Mutations in a minibinder against a Streptomyces DUF317 protein

The target was a DUF317 domain-containing protein from Streptomyces.

Target sequence: MPSLDLPTTATAAEIITAALAERDITAEFMDEPLIGAGTNTWLDISSDQTATDVDYSRPYVSLYVYTEQTDDASVDRPIESRFDSWRVVVGDGTGRERLAFTAPAPEVDPVVEYIANWLTAPQN

Starting binder sequence: GFFDLSKNEKARVVFEFFRDDYPELRERLYQLGFDGSSLKIKEYADGSVTIIFLFRKPNPDGTSNLVEYKIELPKDSDDPSEIVRELRKFLDEQ

Here is the predicted structure of the unmutated complex.
């Protein structure tokens, strides 16, 4: 991960939040401690960047690193494998979500660029 | 009291009630077709709190549906176990 300049112990959330902040994009950290396959963490990004928290009745992004080996979705630990992937899920505000974009986990810049473009494109 | 806790502490207390008073929650969600859930806490200027559950159900076409359920707690409510009863009722109606 030579493009990041962060310590190797930085979590995926710390890395991508810093990169998003360079574009004036804010994200909300989410934690799922109750159900599903183990503990899951992700970032939510609202189409309304002035909001204090994500309104799921408006377009949004849910963003995480997927580890196929363990079937985990997380952002609260370091990226440990180049075979893990970023997953960008887009919700349209009507209750429907889709997997809209993926990239190899070390490639943070394509993910940030996708999200930045999504925020400026009214048909997303 | 509950209302004096931080958002993260409030969420933890709610999850502990689910662990203790709704132990079948995970199985019930799977039976309904959900594969994920989350909890948010919204705090309002009038001192009230809203507990927001987010449940995700995958569709065969690779998309998912998000089901949102909100429980509003007026200021000075002392019964966070009501949250468990309300959620159980909601899921039983699904």
């Amino acid at each position: 991960m030579p493009s990041l300049d962060l310590p190797t112990t930085a979590t995926a959330a710390e890395i991508i939040t810093a990169a998003l902040a360079e574009r004036d994009i804010t994200a909300e950290f989410m934690d799922e401690p109750l159900i599903g396959a183990g503990t899951n963490t992700w970032l939510d990004i609202s189409s309304d960047q002035t909001a204090t928290d994500v309104d799921y009745s408006r377009p949004y992004v849910s963003l995480y690193v997927y580890t196929e080996q363990t079937d985990d979705a997380s952002v609260d630990r370091p990226i440990e494998s180049r075979f893990d992937s970023w997953r960008v899920v887009v919700g349209d505000g009507t209750g429907r979500e889709r997997l809209a974009f993926t990239a190899p986990a070390p490639e943070v810049d394509p993910v940030v660029e996708y999200i930045a473009n999504w925020l400026t494109a009214p048909q997303n | 009291g509950f209302f004096d806790l931080s958002k993260n502490e409030k969420a933890r207390v709610v999850f502990e009630f689910f662990r203790d008073d709704y132990p079948e929650l995970r199985e019930r969600l799977y039976q309904l077709g959900f594969d994920g859930s989350s909890l948010k806490i919204k705090e309002y200027a009038d001192g009230s709190v809203t507990i927001i559950f987010l449940f995700r159900k995958p569709n065969p076409d690779g998309t998912s549906n998000l089901v949102e359920y909100k429980i509003e707690l007026p200021k000075d409510s002392d019964d966070p176990s009501e949250i468990v009863r309300e959620l159980r009722k909601f899921l039983d109606e699904q």

None of these binders was made or assayed, so all structures and effects on binding are predictions.

The first variant combined F15L, in the binder's first helix, with D61E, in a loop. It was inferior to the starting design by the score and was not kept. Binder F15 had rested against target P33 and L34, a nonpolar stretch of loop, while binder D61 had formed a salt bridge with target R96. The variant could not be placed reliably on the target. Leucine offers less surface than phenylalanine, and glutamate holds its charge farther out than aspartate, so either change could have spoiled the fit.

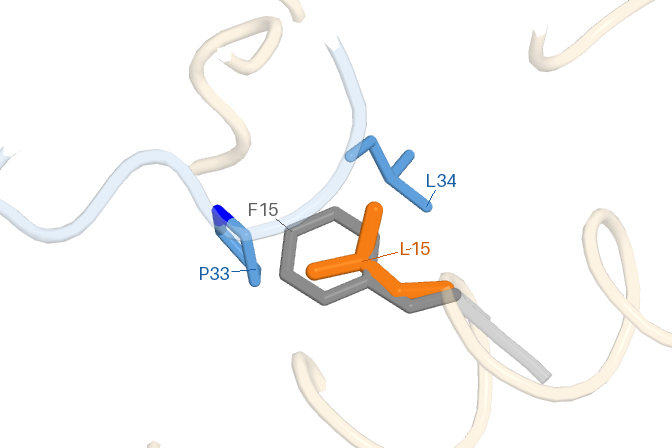
F15L near target P33 and L34, overlaid on the earlier pose, with the old side chain gray, the new one orange and target residues blue. These views use one predicted model apiece and draw its polar contacts as dashes; the description keeps to bonds found in a majority of the models.

With S64T and N65T, neighbors in the binder's third strand, predicted affinity increased, and this variant became the working design. T64 preserved the main-chain hydrogen bond to target E97, and T65 only grazed target G95. The new contacts lay farther along the strand, where binder L66 met target E97 and binder E68 met target Y56. Threonine favors an extended backbone, so the pair may have steadied the strand, although their contributions could not be separated.

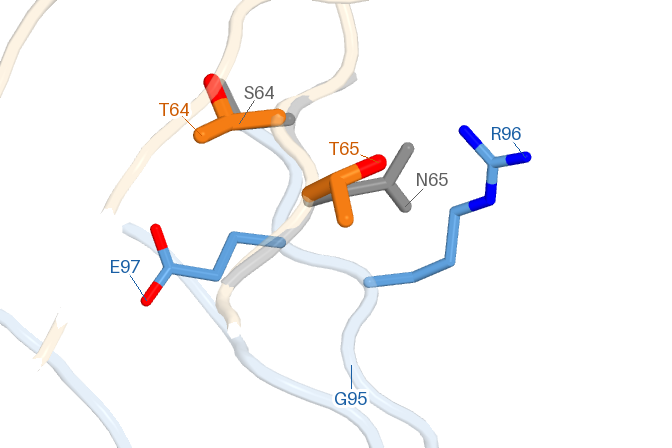
S64T and N65T beside target G95, R96 and E97.

F18L in the first helix was next paired with G36L in the first strand, and predicted affinity decreased sharply. Binder F18 had lain against target L34, whereas binder G36 had just brushed target E32 and I35. No dependable complex emerged. One mutation trimmed a nonpolar contact, and the other added bulk and restricted the backbone beside the target loop, but this variant alone could not show which mattered.

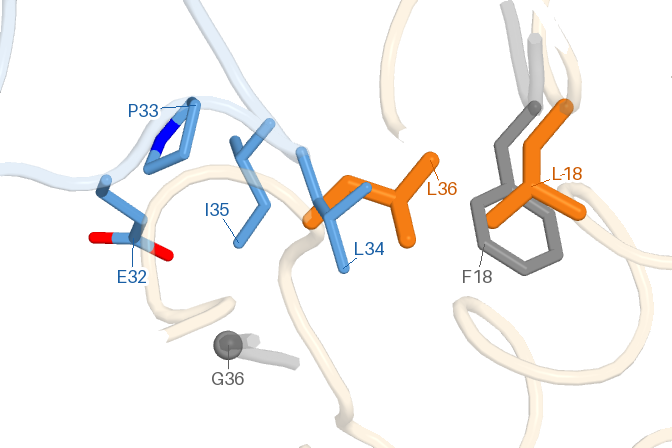
G36L and F18L, overlaid on the earlier pose, with target E32, P33, L34 and I35.

A variant carrying S37K in the first strand and T64Q in the third was far inferior by the score. Both original residues had made hydrogen bonds through their backbones, S37 to target E32 and T64 to target E97. Lysine might seem a natural partner for the nearby glutamate, yet the binding mode became uncertain. A long side chain may be hard to accommodate where the main chain itself approaches the target.

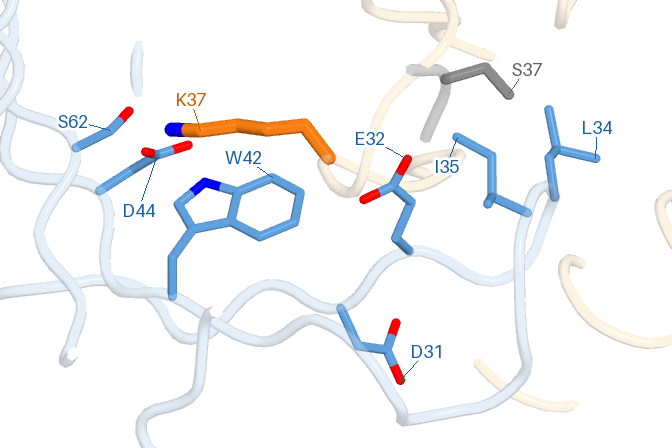
S37K, overlaid on the earlier pose, among target residues including D31, E32, L34, I35 and W42.

Predicted affinity also decreased steeply with F18W and S37R. These enlarged both the helix residue touching target L34 and the strand residue bonded to target E32, and no trustworthy arrangement of the two proteins was found. Crowding around the target loop was a plausible cause, though it could have come from either side chain.

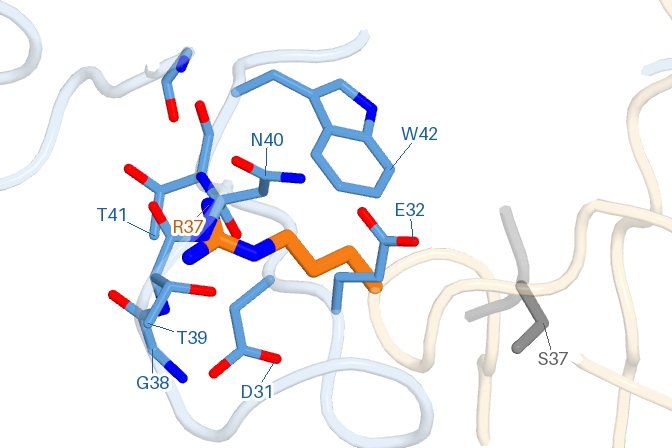
S37R, overlaid on the earlier pose, among target residues including D31, E32, N40 and W42.

S37F, tried alone, was far inferior to the working design by the score. In place of a complex with the serine's backbone bonded to target E32, there was no well-defined binding mode. Here the loss belonged to binder position 37. Although target L34 and I35 offered nonpolar surface nearby, a phenyl ring was probably too large, which suggested that size had also counted against lysine and arginine.

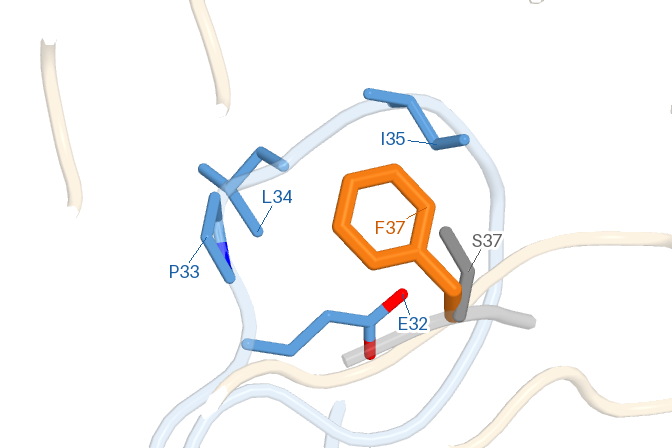
S37F with target E32, P33, L34 and I35.

Two mutations in the third strand, T64D and E68I, together decreased predicted affinity greatly. Binder T64 had paired with the backbone of target E97, and binder E68 had leaned on target Y56; the variant's placement was too uncertain to assign new contacts. Aspartate is a poor strand former and would bring a negative charge near target E97. That made it a reasonable suspect, without clearing the isoleucine.

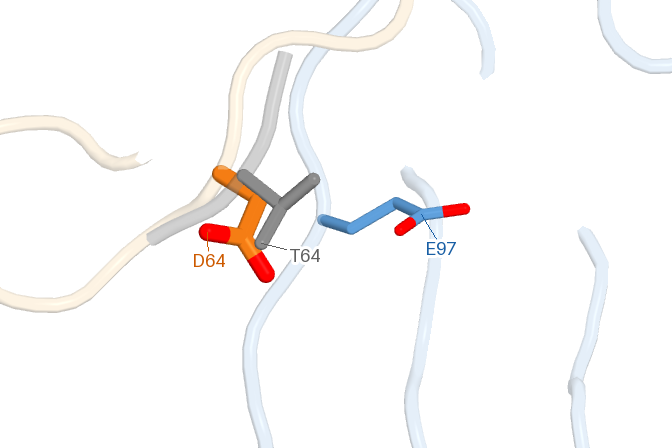
T64D beside target E97.

The single mutation S37A proved superior by the score and entered the working design. Alanine retained the backbone hydrogen bond to target E32, added one to the main chain of target L34, and nestled against target L34 and I35. Elsewhere, binder Y30 gained contact with target I35, while binder S38 lost contact with target W42. A methyl group apparently suited this site because it was nonpolar yet small enough to let the two backbones meet.

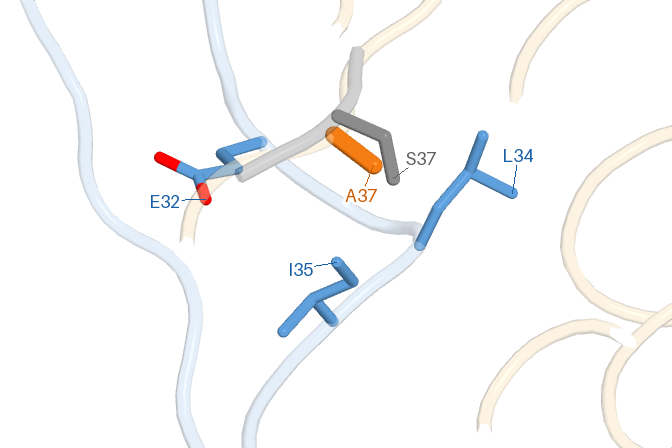
S37A with target E32, L34 and I35.

T63Y, in the third strand, brought a large decrease in predicted affinity. Threonine had both touched target R96 and hydrogen-bonded to it. Tyrosine lay against target R96 and R98 but made no such bond. Across the interface, target L34 lost its main-chain bond with binder A37 and its contact with binder L39. The ring therefore seemed to cost a specific polar interaction and to shift the binder, and touching another arginine did not compensate.

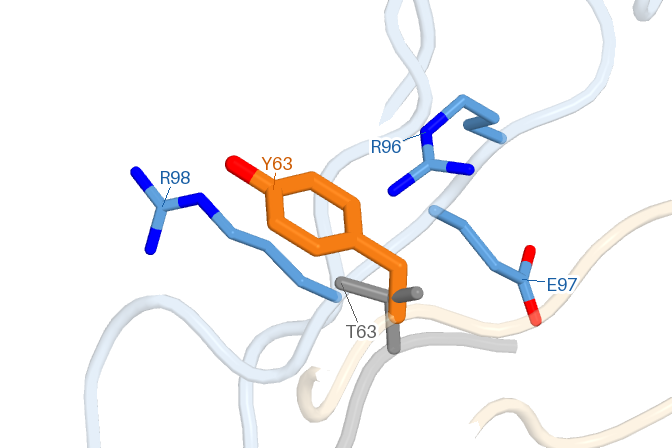
T63Y with target R96, E97 and R98.

The variant with L66R and E68H, on the same strand, was much inferior by the score. Binder L66 had sat against target Y56, Y60 and G95 while bonding to the backbone of that glycine; binder E68 by now only skimmed target Y56. The variant had no reliable bound structure. Putting a charged group against the two tyrosines in place of a well-seated leucine was the likelier fault, but the histidine was not examined separately.

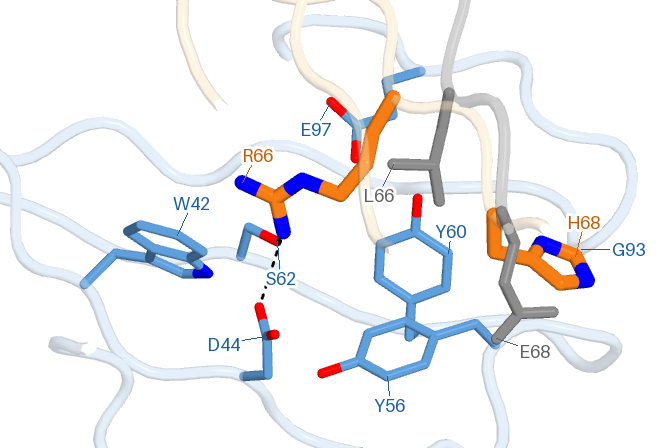
L66R and E68H among target residues including W42, Y56, Y60 and E97.

When R56V in the second strand was combined with E68A, predicted affinity decreased markedly. Binder R56 had formed a salt bridge with target E97, which valine cannot make, and alanine shortened a side chain that scarcely reached target Y56. The resulting complex was too doubtful to interpret. Loss of the charge pair offered the simplest explanation, though an unproven one.

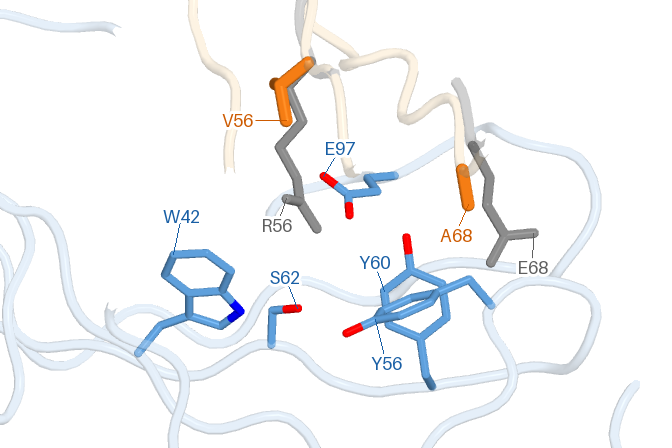
R56V and E68A with target W42, Y56, Y60, S62 and E97.

G36L together with T64V was likewise far inferior by the score. Binder G36 had been at the fringe of target E32 and I35, and binder T64 had bonded to the backbone of target E97. Again no convincing placement was obtained. Valine has nearly the shape of threonine and can make the same backbone bond, so suspicion fell on G36L, now shared by two poor variants. A role for the threonine hydroxyl could not be excluded.

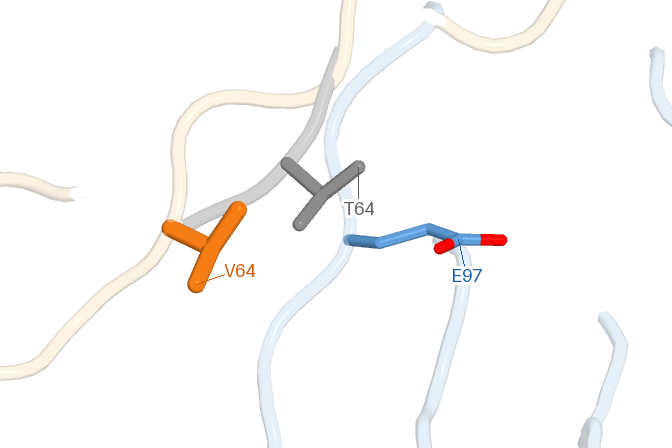
T64V beside target E97.

Predicted affinity decreased with G36Y and T63I, though less severely. Binder Y36 found no lasting partner. Its neighbor A37 gave up the bond to target E32 and its packing against target L34, and gained a main-chain bond to target I35, suggesting a rearrangement along the loop. Binder I63, like the tyrosine before it, touched target R96 and R98 without hydrogen-bonding to R96. Either disturbance could have accounted for the decrease.

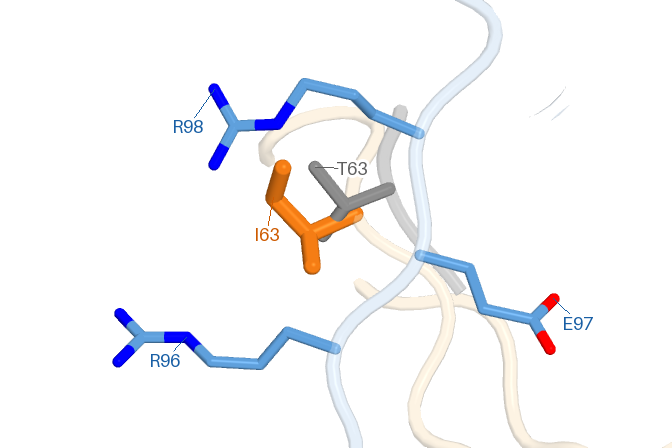
T63I with target R96, E97 and R98.

E68V on its own increased predicted affinity and was carried forward. Where glutamate had made only glancing contact with target Y56, valine packed against it. A compact nonpolar side chain suits an aromatic neighbor, and valine also favors a strand. The result hinted that aspartate, more than the valine-like isoleucine, had been the trouble in the variant with T64D and E68I.

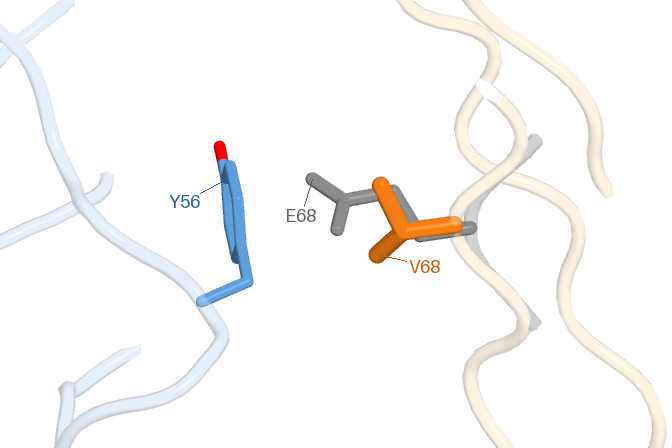
E68V beside target Y56.

R12A and F18L, both in the first helix, gave a variant that was superior by the score and became the working design. Binder position 12 had no persistent target contact before or after, and L18 touched target L34 more lightly than phenylalanine had. Binder L66 regained contact with target G95, but these changes did not clearly explain the gain. Leucine was evidently acceptable at position 18 in this setting, which again pointed toward G36L in the earlier pairing.

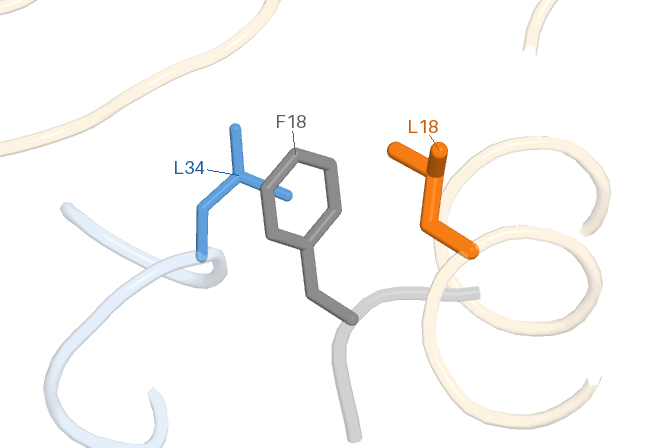
F18L near target L34, with the old binder overlaid on the new pose.

Y22K, in a binder loop, was inferior by the score and was set aside. Neither tyrosine nor lysine engaged the target steadily. Binder L18 gained packing against target L34 and binder S38 against target W42, while binder L39 lost its contact with target L34. The effect was presumably indirect, perhaps through the binder's own fold, and the contacts left its cause open.

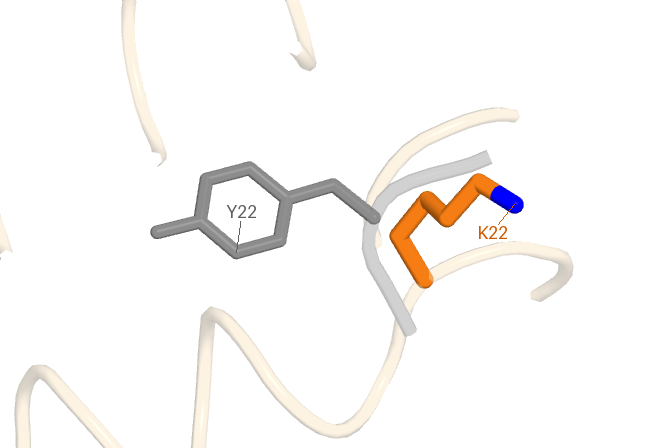
Y22K, with no target residue near enough to be drawn.

The best design overall thus carried R12A, F18L, S37A, S64T, N65T and E68V. It was far superior to the starting design by the score, and its interface was predicted with confidence.

Final binder sequence: GFFDLSKNEKAAVVFEFLRDDYPELRERLYQLGFDGASLKIKEYADGSVTIIFLFRKPNPDGTTTLVVYKIELPKDSDDPSEIVRELRKFLDEQ

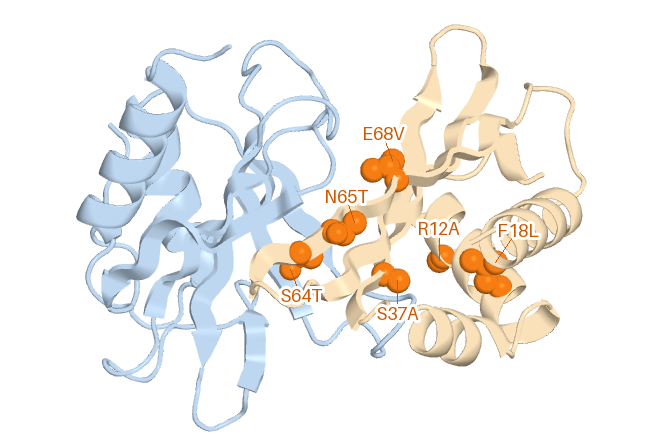
The final complex, with the target pale blue, the binder pale orange and side chains that differ from the start as orange spheres.

The predictions favored a binder that surrounded target P33, L34 and I35 with nonpolar and aromatic side chains, supplied here by F15, L29, Y30, L39 and F53. Binder position 37 did best as alanine, small enough for its backbone to bond to that loop, and no replacement for the adjacent G36 appeared in an improved variant. Along target G95 to E97, the predictions favored backbone pairing through binder T64 and L66, with T63 hydrogen-bonded to target R96. Aliphatic side chains at binder positions 54, 66 and 68 covered target Y56, and salt bridges joined binder K40, R56 and D61 to target E28, E97 and R96, respectively.

The clearest things to avoid were a bulky residue at binder position 37 and an aromatic ring in place of the threonine at 63. With less certainty, because the mutations came in pairs, the predictions also disfavored large side chains at 36, a charge at 64 or 66, and removal of the arginine at 56.